Scientist: How does a small protein grip a surface that mixes exposed hydrophobic side chains, a strand edge and scattered charges? That is the problem at this site on beta-phosphoglucomutase from Streptomycetaceae.

The target sequence is MNDRSDAMPVPVLRNLRAVVFDTDGVITDSARVHAAAWKTAFDSYLAEHPPPAPEQRRPFDVRDDYLRHVDGRSRLDGAAAFLASRGLHPPPETVRAVAEAKEELFSARLREQGMDAYPGTVRLVHALRRAGIRCAAASASRHARELLDRAAVLGLFDVLVDGVEAARLGLPGKPRPDLFLDAARRLGVPAGRAAVVEDAVAGVEAGRNGGFALVVGVAREPGPEAGQRLLRHGADIVVRDLAELLA

The starting 69-residue minibinder is IDLIRDEDDDYWRLVFESDDDDDDHSVEVRPRDDNSEYFLEFIREAFDDEGEDSEALDSFVEYVKGRRR

The two are predicted to dock like this:
Amino acid sequence: MNDRSDAMPVPVLRNLRAVVFDTDGVITDSARVHAAAWKTAFDSYLAEHPPPAPEQRRPFDVRDDYLRHVDGRSRLDGAAAFLASRGLHPPPETVRAVAEAKEELFSARLREQGMDAYPGTVRLVHALRRAGIRCAAASASRHARELLDRAAVLGLFDVLVDGVEAARLGLPGKPRPDLFLDAARRLGVPAGRAAVVEDAVAGVEAGRNGGFALVVGVAREPGPEAGQRLLRHGADIVVRDLAELLA
Amino acid sequence: IDLIRDEDDDYWRLVFESDDDDDDHSVEVRPRDDNSEYFLEFIREAFDDEGEDSEALDSFVEYVKGRRR
Repeated sequence: MNDRSDAMPVPVLRNLRAVVFDTDGVITDSARVHAAAWKTAFDSYLAEHPPPAPEQRRPFDVRDDYLRHVDGRSRLDGAAAFLASRGLHPPPETVRAVAEAKEELFSARLREQGMDAYPGTVRLVHALRRAGIRCAAASASRHARELLDRAAVLGLFDVLVDGVEAARLGLPGKPRPDLFLDAARRLGVPAGRAAVVEDAVAGVEAGRNGGFALVVGVAREPGPEAGQRLLRHGADIVVRDLAELLA
Repeated sequence: IDLIRDEDDDYWRLVFESDDDDDDHSVEVRPRDDNSEYFLEFIREAFDDEGEDSEALDSFVEYVKGRRR
């Protein structure tokens, strides 16, 4: 078997001092687990509280509904937005209960199924570290430390700024750059010498807004549209797998 | 390093050489007014290695800088 442990980052990465990675959809395949947990919670709620119109009673769609209403939002805002899209406007305590049910389901799925890191991301991080380029993980999620630990990759990152720390510091959400800037600062590297790696529009906008030296988009959906969208919104380069950045 | 423009799109490919075989290491790029200075300097350095389709690389850089002539 050919050994690729000596692969180097492609030339565009070699003069960087650091790379800041988003977690969901970049390091861990956790966006899918979040979407599945939301589906279970929302489908249960819709079954118990059917909206008046029949078309509003359709099951939660892990792609369309997740992308439109939930992805990139706080869990309370996401829950309220989806329910509103189905004509439901429950009180805030009910929205919190739905979001909490989702969190319990998410934790249970992690216990049952574990969490995998994307192999290409792991290979790239190892190559960056061998090249002396520091790596940070930055996430709006409160689950980021647990996800990285379960995926056995937490130790690969010199810095983690997660949703707990972001909340403590009052950092505004994407597309504001503050989360990524805080991670770069903790690495001791100016944004102009670091890259951001993201799979979401708001995230590449955050990287661009922060003045990072390079914004890398990772297009996880098939077809050309996802990558083109990331390029239009601030990515300098787009790949479908981070192993494409190894030579 | 090559820069290849798609005939029908604003989207380009930046190709990194492989030691072994064909170029399986290409990334999608797009000229933007706000591409980073780091990225643009990298592209200009590719011109200095030259011998390639320098018109495509020159066009990419000029588009980003807003220059037409």

Colleague: All structures and binding effects here are computed, and none is measured. The binder lays its third strand along target I237 to V239, while its first helix covers target P11, V12 and L214. Each trial makes substitutions in the best design so far and is compared with it.

Scientist: What happens in the first trial, with V27->I and F42->Y?

Colleague: Computed binding goes up, and both are kept. On the third strand, I27 retains the valine's packing against target I237 and V239 and also reaches E244. On the helix, Y42 adds target V10 and I237 to P11 and V12. The pose shifts: binder R30 gains hydrogen bonds to the target backbone at L231 and D236, while binder F16 loses V10 and P11. Slightly longer side chains may fit this hydrophobic surface better, but neither can be credited alone.

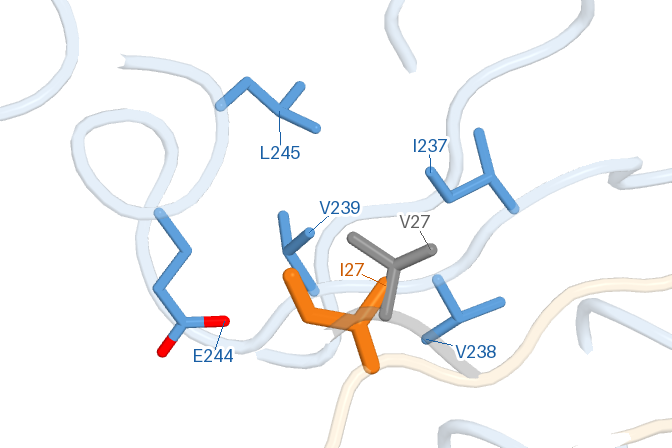
V27->I beside target I237, V239 and E244, with the old side chain gray, the new one orange and target residues blue. Only one of the repeated predictions is pictured each time, with dashes for its possible hydrogen bonds; only those that persist from model to model count as bonds in the text.

Scientist: What about R32->Y with Y42->H?

Colleague: Computed binding goes down sharply, leaving no reliable pose. Loop residue R32, although near the like-charged target R208, forms a salt bridge with target D236 and hydrogen bonds to the backbone of F212 and A213. Tyrosine lacks that charge and spread of donors, and histidine offers less hydrophobic surface than Y42. Either loss could contribute.

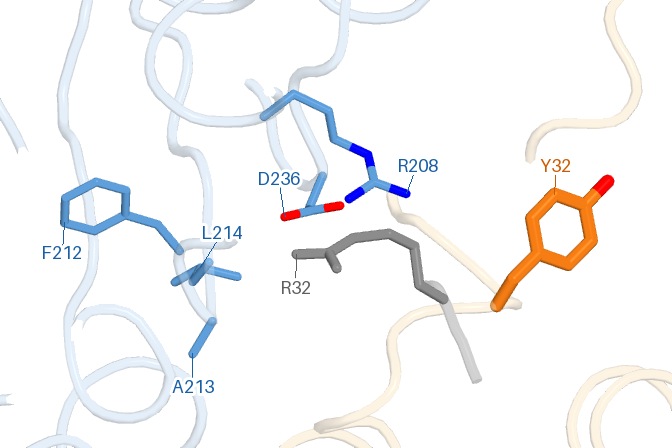
R32->Y, laid onto the earlier pose, near target R208, F212, A213 and D236.

Scientist: And E28->I, R30->K, R32->A and F39->W together?

Colleague: They are computed to be strongly unfavorable, with no dependable placement. Alanine removes the R32 salt bridge, and substitutions at 28 and 30 alter residues that pair with the target's backbone. Helix residue F39 sits among target V12, L214, D236 and I237, where tryptophan may be too bulky.

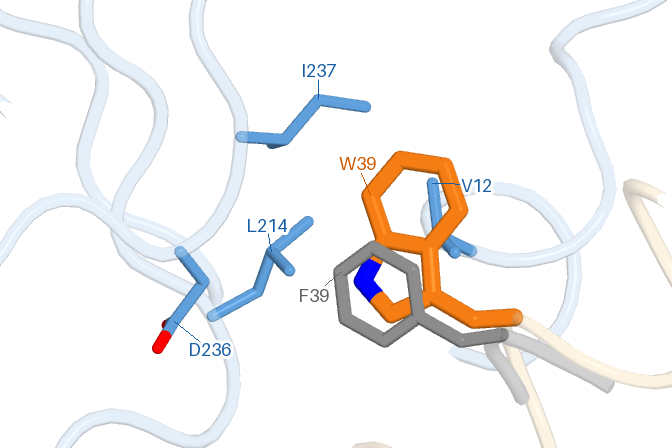
F39->W, laid onto the earlier pose, among target V12, L214, D236 and I237.

Scientist: How do Y11->S, V29->A, N35->I and E41->Y fare?

Colleague: Computed binding goes down steeply, and the pose becomes uncertain. Binder Y11, on the second strand, rests on target L231, and binder V29 on I237; shrinking them probably sacrifices packing. The other substitutions replace hydrogen bonders: loop residue N35 to the target's A213 backbone, and helix residue E41 to its N15.

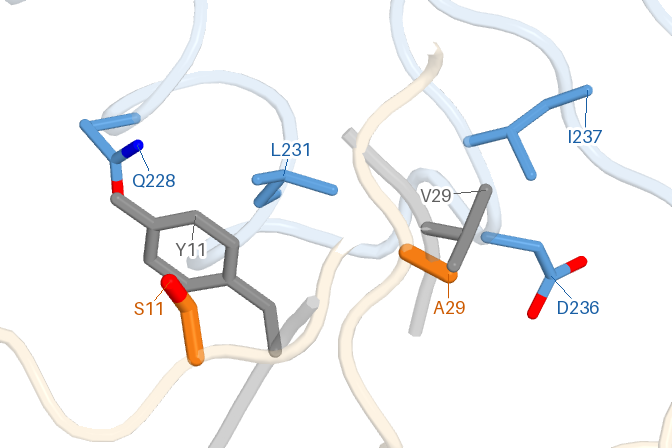
V29->A and Y11->S with target Q228, L231, D236 and I237.

Scientist: Suppose we take I27->V, R30->K, Y38->F and F39->Y?

Colleague: Though chemically conservative, the set is computed to be very unfavorable and yields no trustworthy pose. Binder Y38, lying against target V12 and N15, loses its hydroxyl, while position 39 gains one in largely hydrophobic surroundings, which could be costly. Shortening I27 and replacing the guanidinium of R30 may matter too.

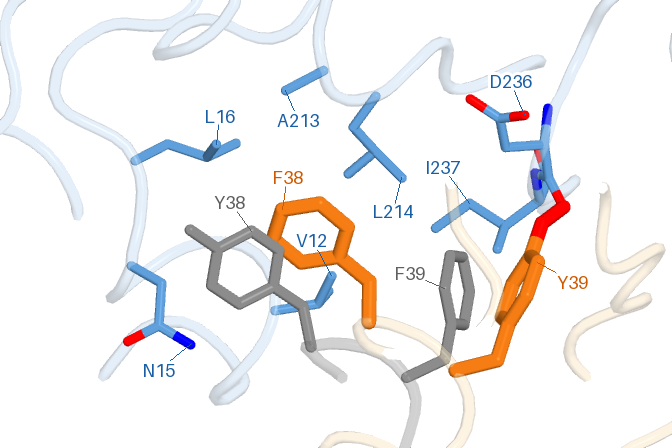
F39->Y and Y38->F near target V12, N15, L214 and I237.

Scientist: What comes of H25->L, I27->K, E28->N and R32->N?

Colleague: A large drop in computed binding, without a settled pose. Binder H25 touches target E244, and E28 touches L231. The likelier trouble is putting a charged lysine against target I237 and V239, and replacing R32 with a short, neutral residue that cannot form a salt bridge.

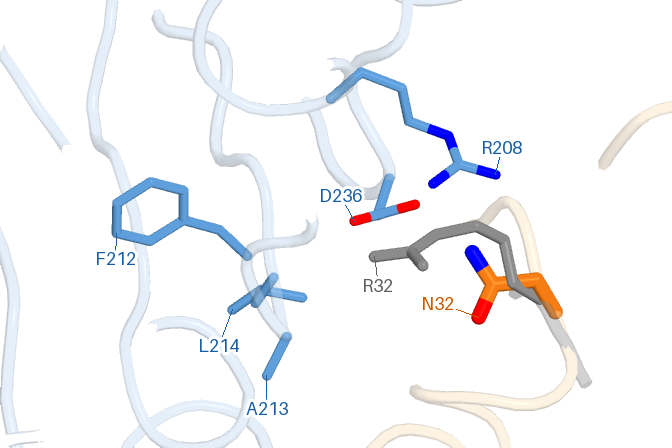
R32->N, laid onto the earlier pose, near target R208, F212, A213 and D236.

Scientist: Next, S26->D and E41->L?

Colleague: Computed binding is essentially unchanged, so neither is kept. Serine and aspartate at strand position 26 both only graze the target. L41 loses the hydrogen bond to target N15 and most contact with P11, while binder Y11 gains a hydrogen bond to Q228. The E41 contacts seem dispensable here.

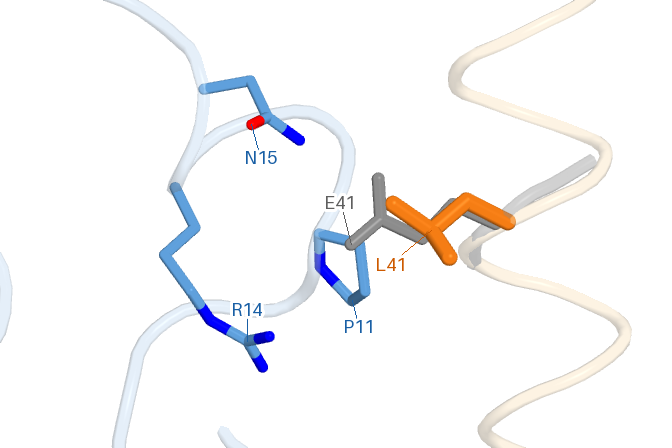
E41->L beside target P11, R14 and N15.

Scientist: What do D9->E and E28->Y do?

Colleague: The pair is computed to be favorable and carries forward. Loop residue D9 has no steady contact, but the longer glutamate forms a salt bridge with target R232. Y28 preserves the backbone hydrogen bond to target V238, and its ring packs against P224 and V238 as well as L231. Binder Y11 also engages target Q228. Both charge pairing and hydrophobic coverage plausibly help.

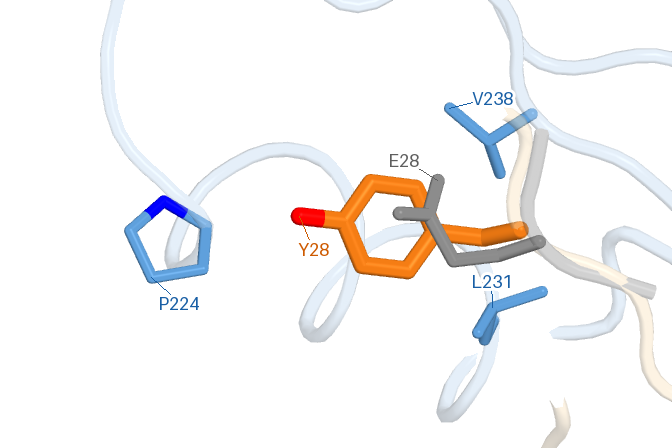
E28->Y against target P224, L231 and V238.

Scientist: And I27->V with N35->V?

Colleague: Computed binding goes down heavily, and no convincing pose remains. I27 contacts target I237, V239 and E244, whereas N35 only brushes A213, L214 and D236 in this design. Since the starting binder docks with V27, these contacts don't explain so large a loss. Valine at 35 might distort the loop leading into the helix.

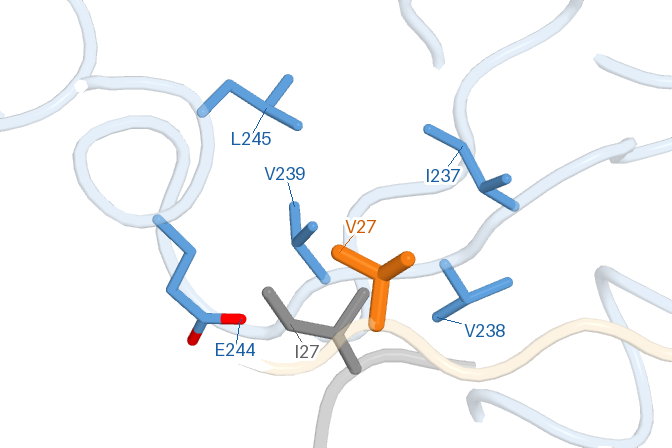
I27->V beside target I237, V239 and E244.

Scientist: How about Y28->R and E41->M?

Colleague: That combination is computed to be highly unfavorable, with the placement unresolved. Arginine replaces the ring covering target P224, L231 and V238, and brings positive charge toward a region containing R232. Binder E41 rests on target P11, but leucine is tolerated there in the earlier trial, so position 28 is the stronger suspect.

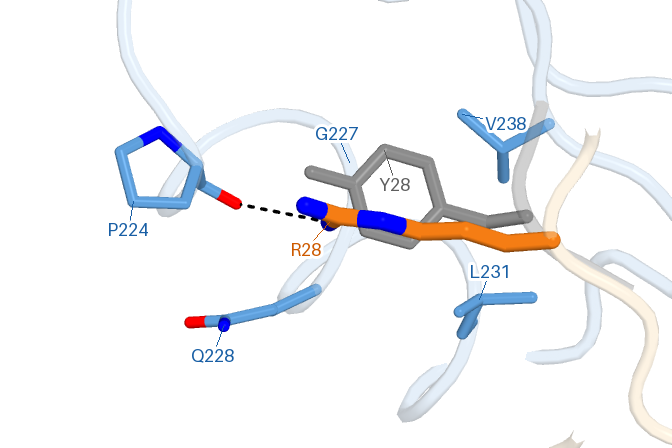
Y28->R near target P224, Q228, L231 and V238.

Scientist: What is the result of R5->H, H25->V, S26->V and V29->L?

Colleague: Computed binding goes up, making this the best design so far. Binder H25 only skims target R240, whereas V25 packs against E244. Position 26 remains peripheral, L29 touches target I237 as valine does, and first-strand position 5 has no steady contact either way. Valines favor strands and might steady this edge of the binder, but the contacts explain little of the gain.

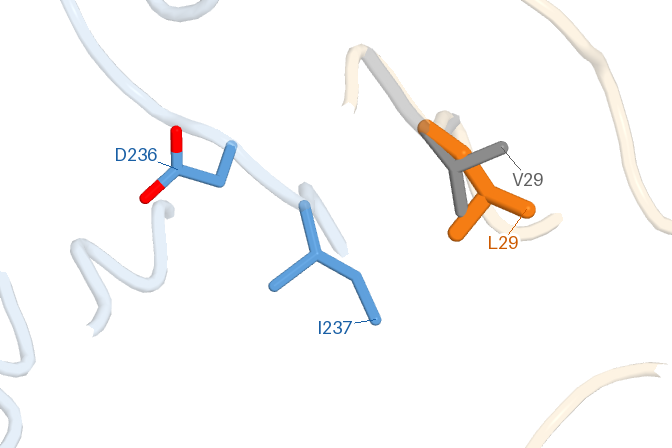
V29->L beside target D236 and I237.

Scientist: Then D20->E with Y42->H?

Colleague: Computed binding goes down. Loop position 20 has no lasting contact before or after. H42 still touches target V10, P11 and V12, but binder N35 loses its hydrogen bonds to target A213 and D236, and binder E41 loses its bond to N15. The smaller, more polar ring may seat the helix less well.

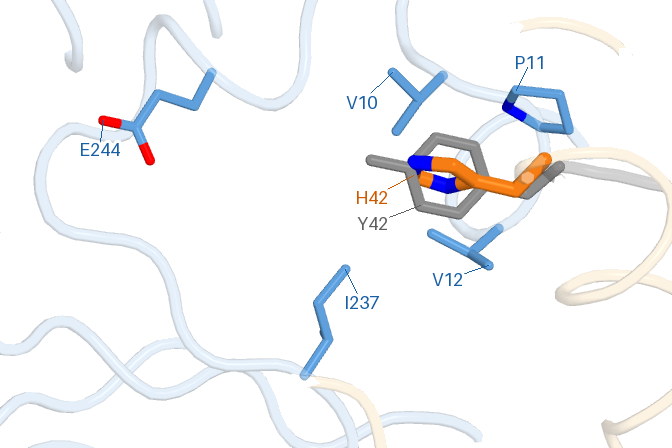
Y42->H near target V10, P11, V12 and I237.

Scientist: What follows from I27->F, Y28->V, E41->D and E45->L?

Colleague: They are computed to be severely unfavorable, and the binder has no clear pose. Phenylalanine may crowd target I237 and V239, while valine covers less of P224 and L231 than Y28 does. On the helix, aspartate shortens the reach toward target N15, and leucine cannot reproduce binder E45's salt bridge with target R14.

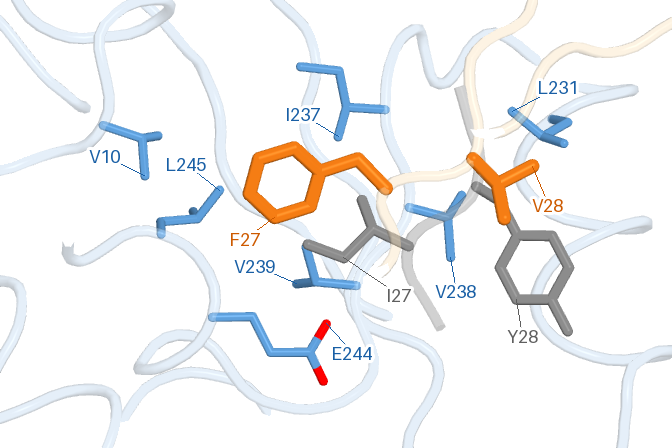
I27->F and Y28->V near target L231, I237, V238 and V239.

Scientist: And I1->P with D24->R?

Colleague: Computed binding stays about level, and they are not adopted. Both are loop positions without steady target contact before or after, which probably explains why even a charge reversal matters little.

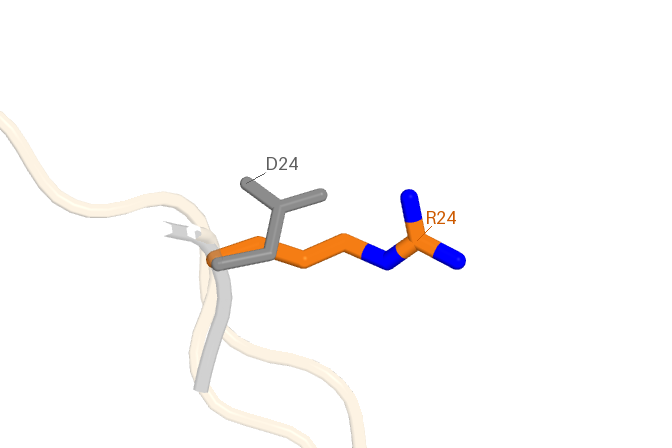
D24->R, with no target residue close enough to be drawn.

Scientist: How do Y11->F, F39->Q, E41->N and Y42->D turn out?

Colleague: Computed binding goes down drastically, leaving no credible pose. Phenylalanine cannot make Y11's hydrogen bond to target Q228, and asparagine shortens position 41. Probably more serious, polar or charged groups replace the rings of F39 and Y42, which cover target V10, P11, V12, L214 and I237.

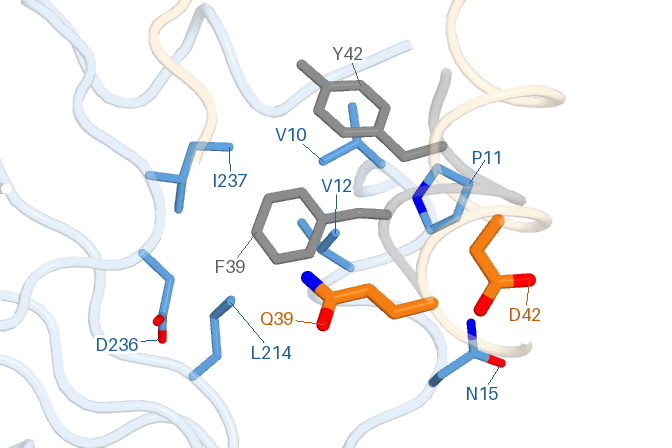
F39->Q and Y42->D, laid onto the earlier pose, near target V10, P11, V12, L214 and I237.

Scientist: What about Y38->G with Y42->H?

Colleague: The pair is computed to be very unfavorable. Y38 packs against target V12 and N15, while glycine hardly contacts P11 and V12. H42 keeps the tyrosine's partners, but binder E41 loses its hydrogen bond to target N15. Because the loss exceeds that with D20->E and Y42->H, position 38 probably matters, through packing or because glycine destabilizes helices.

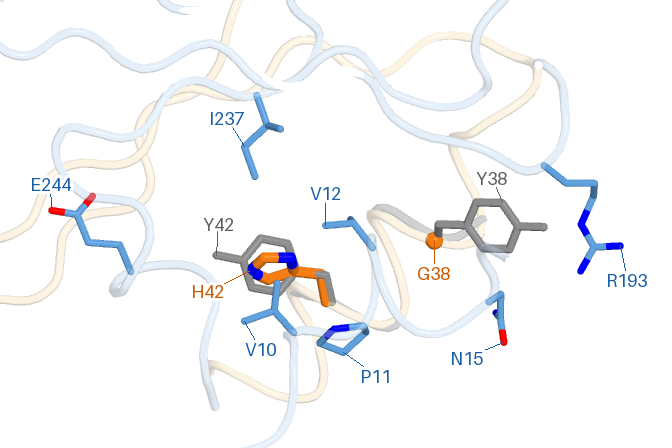
Y42->H and Y38->G near target V10, P11, V12 and N15.

Scientist: Which design is best overall?

Colleague: The one carrying R5->H, D9->E, H25->V, S26->V, V27->I, E28->Y, V29->L and F42->Y. Its computed binding is far above that of the start, and its interface is confidently predicted.

Its sequence is IDLIHDEDEDYWRLVFESDDDDDDVVIYLRPRDDNSEYFLEYIREAFDDEGEDSEALDSFVEYVKGRRR

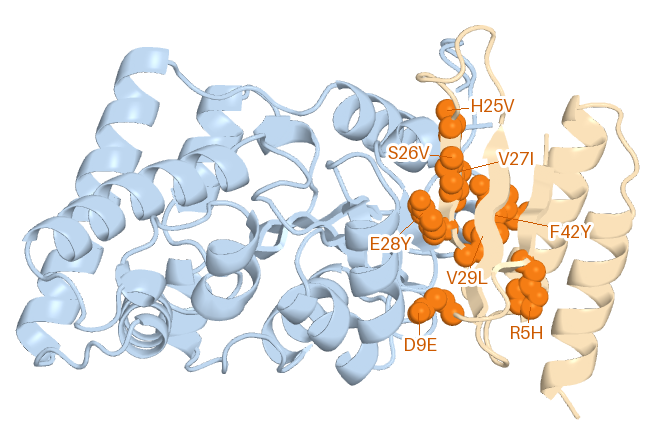
The final complex, with the target pale blue, the binder pale orange and side chains that differ from the start as orange spheres.

Scientist: So what does this target want from a binder?

Colleague: The predictions favor a strand that pairs with the target's backbone at V238 and D236, with aliphatic side chains at binder 27 and 29 against I237 and tyrosine at 28 over P224 and L231. Binder Y11 adds packing on target L231 and a hydrogen bond to Q228. On the helix, they favor aromatic Y38, F39 and Y42 over the hydrophobic patch around target V12.

Around that core, the favored design pairs binder R32 with target D236, binder E9 with R232 and binder E45 with R14, while binder R30 and N35 hydrogen-bond to the target's backbone. Binder positions 1, 24, 26 and 41 appear more forgiving. The predictions argue against stripping the helix of its aromatic rings, putting positive charge at 27 or 28, replacing R32, or making 35 hydrophobic, although each warning rests on substitutions made in combination.